The target was DNA polymerase III subunit theta from Enterobacterales.

Target sequence: MSHFNIAEKSKEEQDKANVDLAASGVAFKEWLEHCVSIEEVASMQPSYLQDFFKERLSFYRDKLPQKRQWESGFPPRGLPVLAYVNRVYELAMYKTEGWFYLDDGRFDKKAEVDPKYWMMLPPYPSR

Starting binder sequence: SRYEEFRAGYEMFKKILVDYMNKNIRKTPDYKKLMKKIKEIDELEDIDEKFDKLFEIHDLLQKALKKLR

All structures and changes in binding described here were computed, and none was measured.

## Variant 1

F13I + Y20W + N22M + K23R, all in helix 1, was predicted to destabilize the complex greatly relative to the starting binder. Binder Y20 had rested against target A17, D20 and L21, hydrogen-bonding to the latter two, while binder F13 met target F28. No reliable binding pose emerged, so the cause could not be assigned to one substitution.

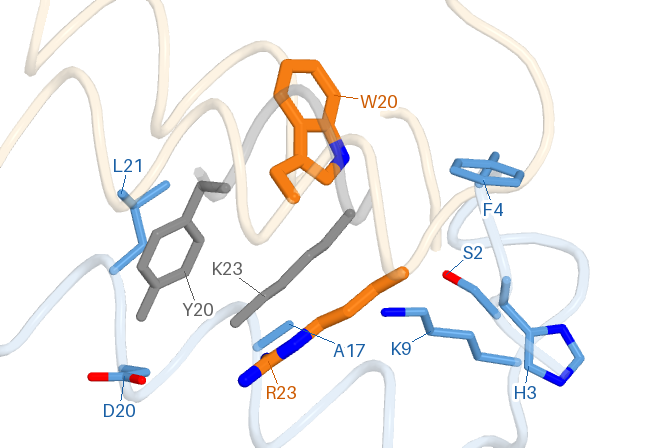
Y20W and K23R laid onto the starting pose near target K9, D20 and L21, with old side chains gray, new ones orange and target residues blue. Only one of the repeated predictions is pictured each time, with dashes for its possible hydrogen bonds; the text follows the consensus of the predictions, so the two can differ.

## Variant 2

With F13A in helix 1, predicted binding was improved, and this variant became the current lead. Alanine still reached target F28, and binder K27 and H58 gained hydrogen bonds to target F4 and S24, respectively, although some other contacts were lost. The smaller side chain may have let the binder settle more comfortably around the target's ring.

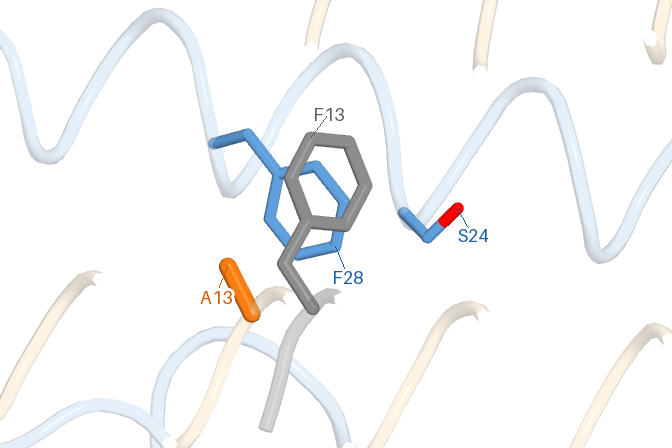
F13A with target S24 and F28.

## Variant 3

E5L + F6A + T28S + D42E was expected to reduce affinity. In helix 1, binder L5 gained contact with target W31 but lacked the glutamate's hydrogen bond to the target R68 backbone, and binder A6 fell short of target L32. The binder's loop residue 28 lost target N5, while its helix 2 residue 42 stayed outside the interface. Any of these losses could have contributed.

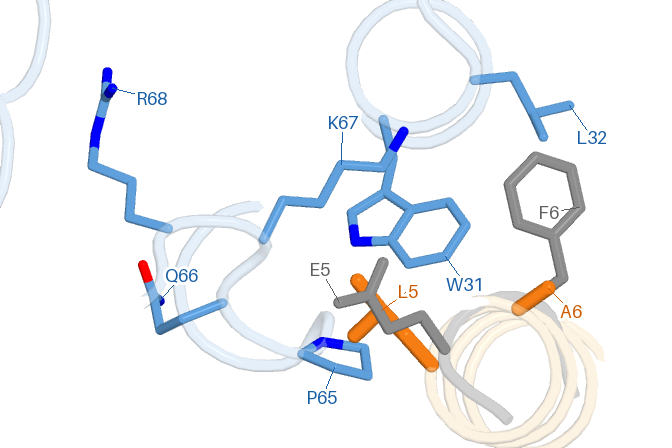
E5L and F6A near target W31, L32, K67 and R68.

## Variant 4

For E5Y + G9V + M12F + N24H, predicted binding was sharply reduced. Binder E5, G9 and M12 had lain along the target stretch from K63 to R68. All four substitutions added bulk to helix 1, which may have caused crowding, but there was no dependable model of the complex to check.

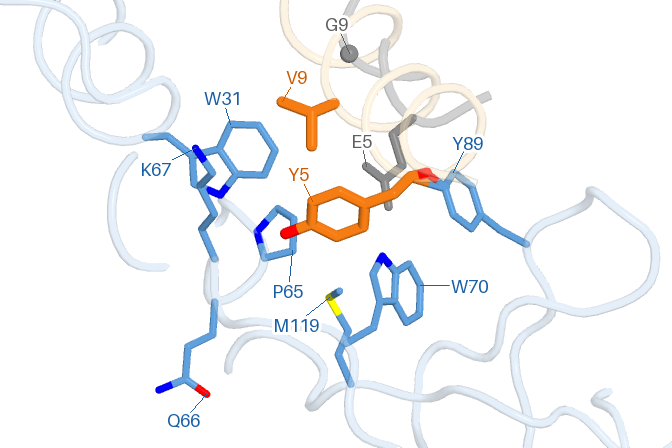
E5Y and G9V near target W31, P65 and K67.

## Variant 5

F6K + R69Q was predicted to stabilize the complex, and both joined F13A in the current lead. The binder's terminal R69 had formed a salt bridge with target D15 while sitting near the positive target K11. Glutamine instead lay against target Q14 and hydrogen-bonded to target N18. In helix 1, binder K6 only grazed target W31 and L32. Relief of charge repulsion is a plausible reason, though neither substitution was tested alone.

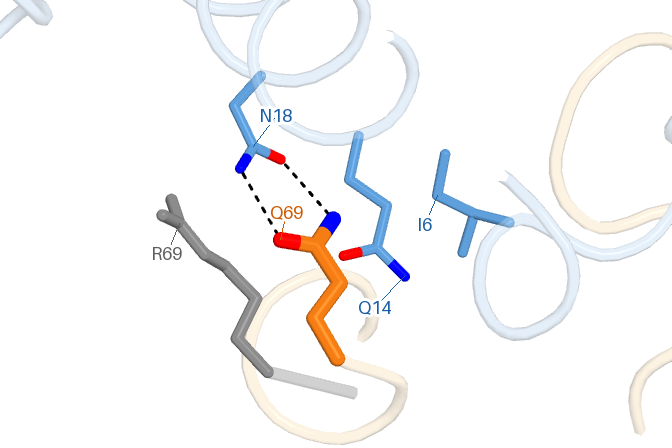
R69Q near target Q14 and N18, with the old binder laid onto the new pose.

## Variant 6

With R2K + N24E + F55N + L61H, a large drop in affinity was expected. In helix 3, binder F55 had covered target F28, K29, L32 and H34, and binder L61 had met target L21. Polar replacements probably suited this largely hydrophobic surface poorly, but the binder could not be placed reliably, and the helix 1 substitutions may also have mattered.

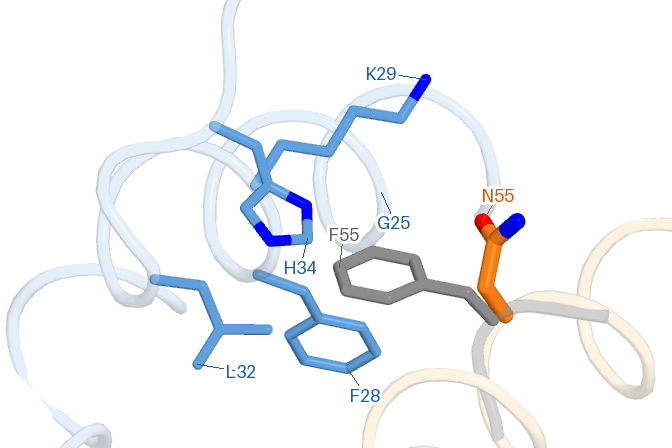
F55N laid onto the earlier pose near target F28, K29 and L32.

## Variant 7

N24F + L65I was predicted to destabilize the complex strongly. At the end of helix 1, binder F24 kept the backbone hydrogen bond to target I6 and added packing against target I6 and A17. In helix 3, however, binder I65 lost target L21, and binder loop residues K27 and T28 lost a backbone bond to target F4 and contact with target N5, respectively. The added packing apparently did not compensate.

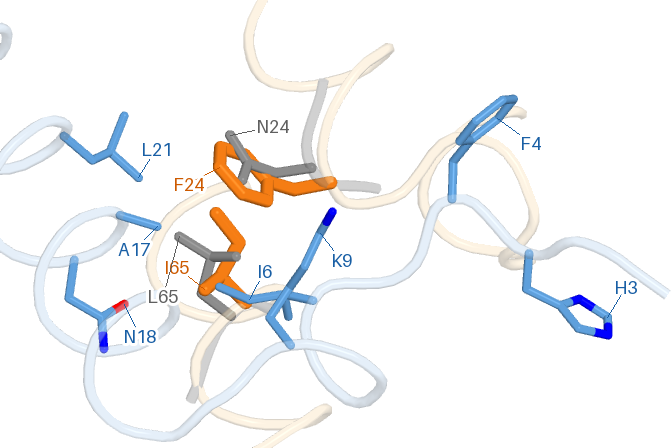
N24F and L65I near target I6, A17 and L21.

## Variant 8

With Y20G + F55W, predicted binding was greatly reduced, and no trustworthy pose remained. Glycine removed the ring that had covered target A17, D20 and L21, and it also tends to loosen helices. Tryptophan in helix 3 may have been too large for the site beside target F28 and L32.

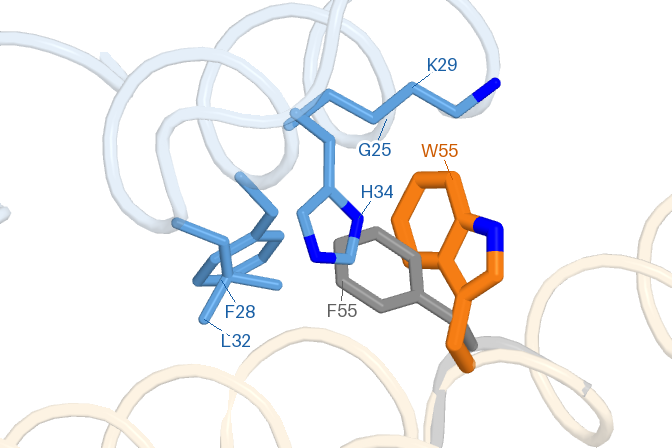
F55W near target F28, K29, L32 and H34.

## Variant 9

N24I + L65K was expected to reduce affinity severely. Binder L65 had sat against target I6 and L21, an unfavorable setting for a charge, and binder N24 had shared a backbone hydrogen bond with target I6. The new arrangement was too uncertain to show which substitution mattered.

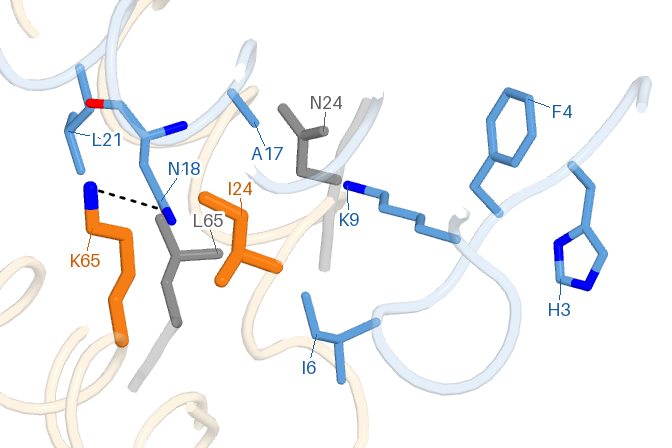
L65K and N24I near target I6, A17 and L21.

## Variant 10

K6I left predicted binding essentially unchanged, so the current lead kept lysine. At this helix 1 position, lysine had only brushed target W31 and L32, and isoleucine merely brushed target W31. With so little contact, a hydrophobic side chain apparently had little to offer.

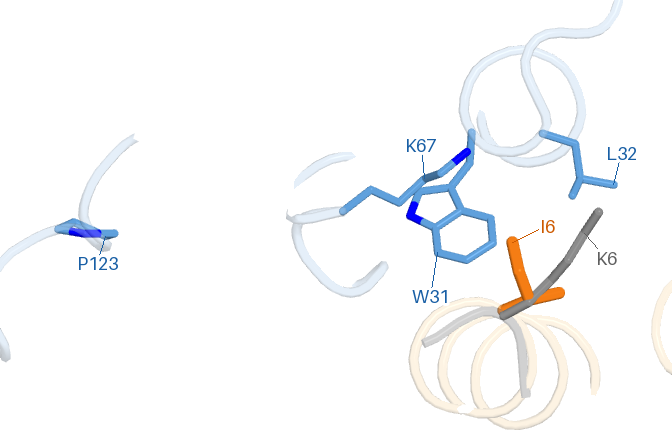
K6I near target W31 and L32.

## Variant 11

For N22H + K23R + N24Q + L61E, a much less stable complex was predicted. Binder Q24 hydrogen-bonded to target K9 in place of the I6 backbone, and binder R26 and K27 lost their backbone bonds to target F4. Binder E61 scarcely reached target L21. Both the lost backbone pairing and the charge beside a leucine may have been costly.

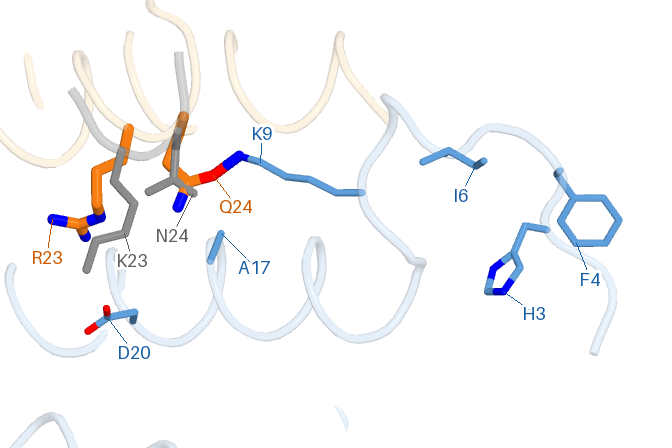
N24Q and K23R near target I6, K9 and D20.

## Variant 12

N24D + D52H reduced predicted binding by a wide margin and gave no credible pose. Binder D52 in helix 3 had made no persistent target contact, which cast suspicion on position 24 and its backbone bond to target I6. An indirect effect of D52H could not be excluded.

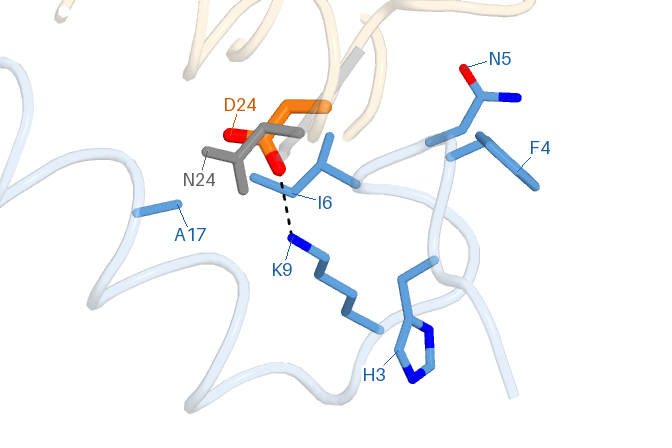
N24D near target F4, I6 and K9.

## Variant 13

A8E + Y20K + N24K + L65I was predicted to destabilize the complex severely. Binder A8 had been peripheral, but binder Y20, N24 and L65 had together engaged target I6, A17, D20 and L21. Lysine may have been a poor substitute for the flat tyrosine ring, though the modelled complex was too uncertain to confirm this.

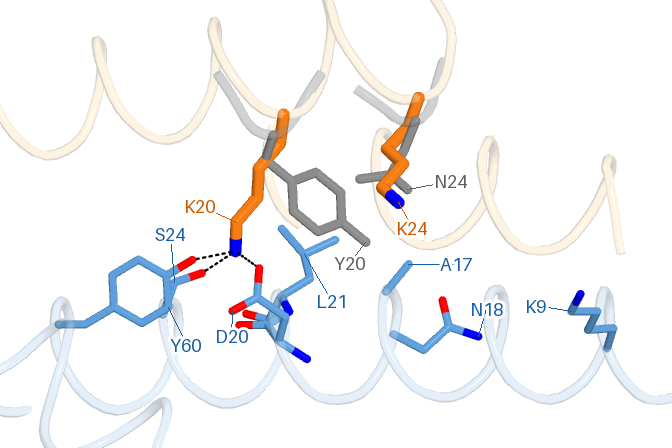
Y20K and N24K near target K9, A17, D20 and L21.

## Variant 14

With K6G + N24T + K27R + L65K, affinity was expected to fall steeply. The binder adopted a different pose, with its G6 faintly touching target R56, F59 and Y60. Binder positions 24, 27 and 65, which had held target F4, I6 and L21 among them, no longer made lasting contact.

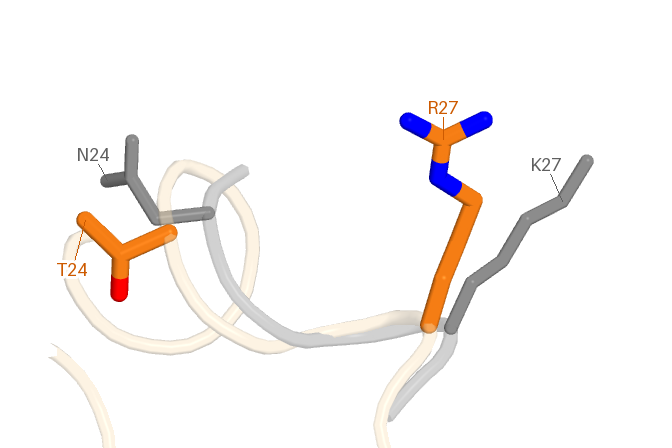
N24T and K27R, with the old binder laid onto the new pose and no target residue close enough to draw.

## Variant 15

Y20D + K27R was expected to reduce affinity. Aspartate gave up the tyrosine's packing in helix 1 and placed a negative charge near target D20, probably causing repulsion. In the loop, binder R27 lacked the backbone bond to target F4. New contacts from binder K23 and N24 apparently did not make up the difference.

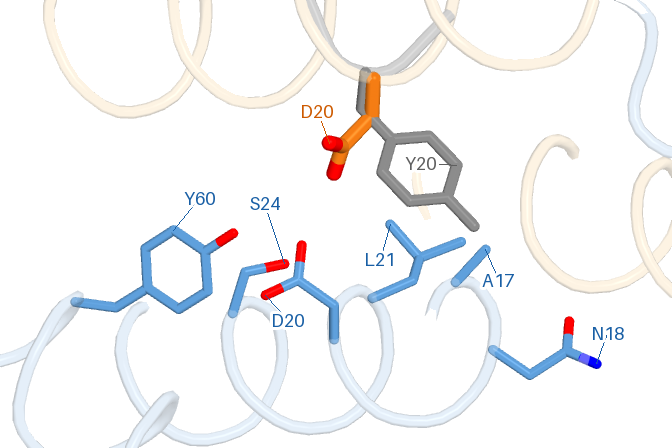
Y20D near target A17, D20 and L21.

## Variant 16

After R26K, predicted binding was about the same, and the substitution was not carried forward. This loop residue stopped packing against target F4 but kept its backbone hydrogen bond there, suggesting that the arginine side chain contributed little.

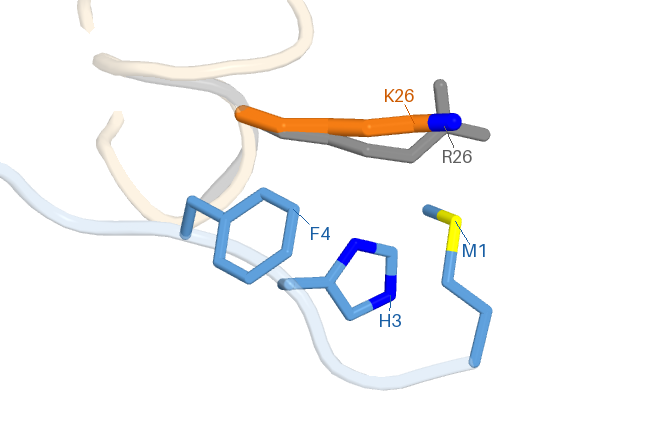
R26K near target M1, H3 and F4.

## Variant 17

E5H + N24L, at opposite ends of helix 1, was predicted to destabilize the complex markedly. Binder H5 gained packing with target W31 and P65, and binder L24 with target I6 and A17. Meanwhile, binder Y20 traded contacts with target A17 for new ones with target D20 and S24, and binder H58 lost its bond to the target G25 backbone. These mixed changes did not clearly explain so large a decline.

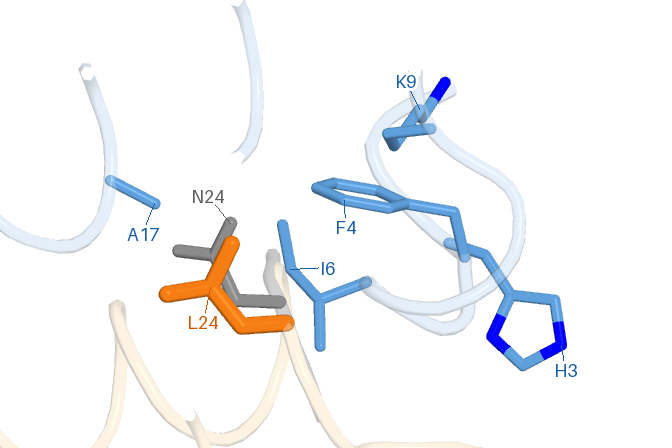
N24L near target I6, K9 and A17.

## Variant 18

K23E + N24F + H58N + L65I was expected to enhance affinity, and all four entered the current lead. The pose shifted, and the binder loop gave up its backbone bonds to target F4. In helix 1, binder E23 formed a salt bridge with target K9, which lysine had only grazed, and binder F24 lay against target K9, E13, Q14 and A17. In helix 3, binder I65 met target Q14 and N18 instead of I6 and L21, while the smaller N58 kept only the histidine's contacts with target L21.

N24F + L65I alone had sharply reduced predicted binding in variant 7, so adding K23E + H58N reversed the outcome. One or both may have enabled a pose that accommodated the phenylalanine.

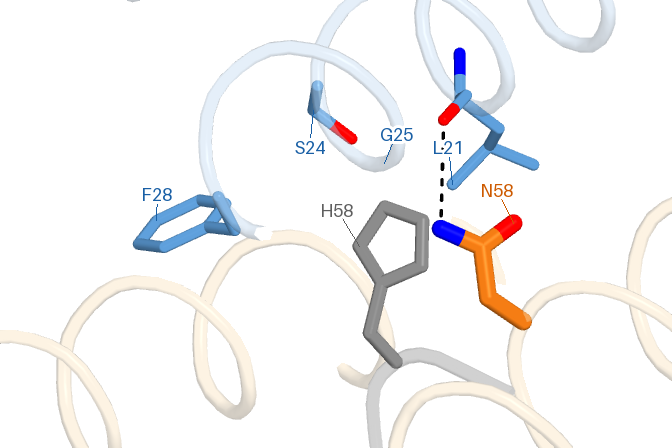
H58N near target L21, S24, G25 and F28.

## Variant 19

With F55M in helix 3, predicted binding was greatly reduced. Phenylalanine had spanned target F28, K29 and L32, whereas methionine reached only F28. The pose shifted, separating binder K6 from target L32 and binder Y20 from target D20. A flexible hydrophobic chain apparently could not replace the broad, rigid ring.

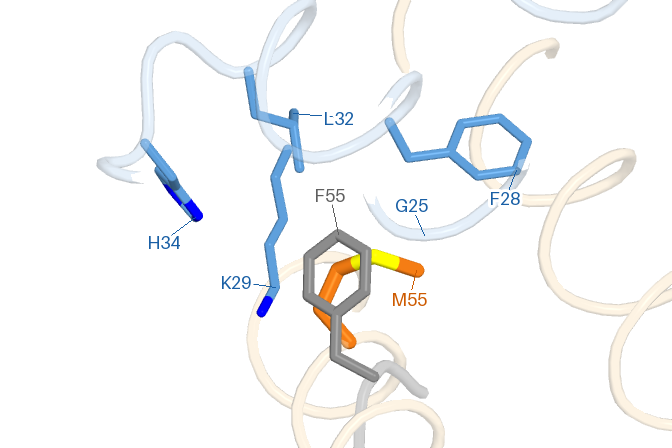
F55M near target F28, K29 and L32.

## What the target wants from a binder

The best design was variant 18, carrying F6K + F13A + K23E + N24F + H58N + L65I + R69Q. Its predicted binding was far better than that of the starting binder, and its interface was modelled with confidence.

Final sequence: SRYEEKRAGYEMAKKILVDYMNEFIRKTPDYKKLMKKIKEIDELEDIDEKFDKLFEINDLLQKAIKKLQ

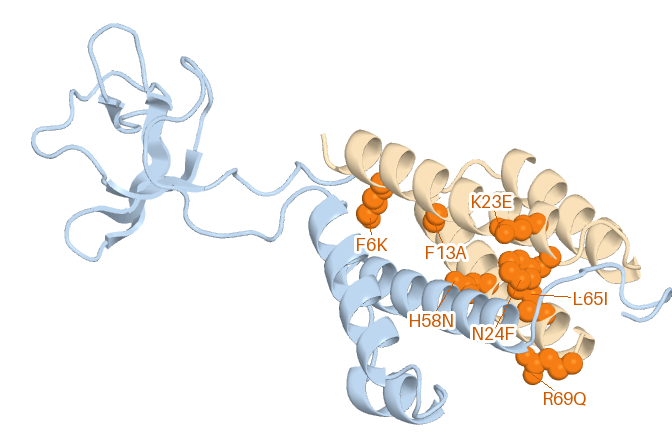
The final complex, with the target pale blue, the binder pale orange and side chains that differ from the start as orange spheres.

The predictions favored binder helices 1 and 3 covering target L21, F28, W31 and L32. Binder M12, A13, I16, F51 and F55 gathered around target F28, while binder Y20, N58, L61 and Q62 surrounded target L21. Single substitutions gave the clearest preferences: a small alanine over phenylalanine at binder position 13, and phenylalanine over methionine at 55. Tyrosine at 20 and leucine at 61 also appeared favored, although they were only replaced in combinations.

At the polar edge, the favored design paired an acidic residue at binder position 23 with target K9, and a neutral hydrogen-bonding residue at 69 with target Q14 and D15. Phenylalanine at binder position 24 was favored only alongside E23, N58 and I65. Every other variant that replaced N24 had much weaker predicted binding. Binder positions 6 and 26 tolerated the single substitutions tried.

The predictions argued against removing the ring at binder position 55 or changing position 24 without regard to the surrounding interface. More tentatively, they disfavored charged side chains at binder positions 20, 61 and 65.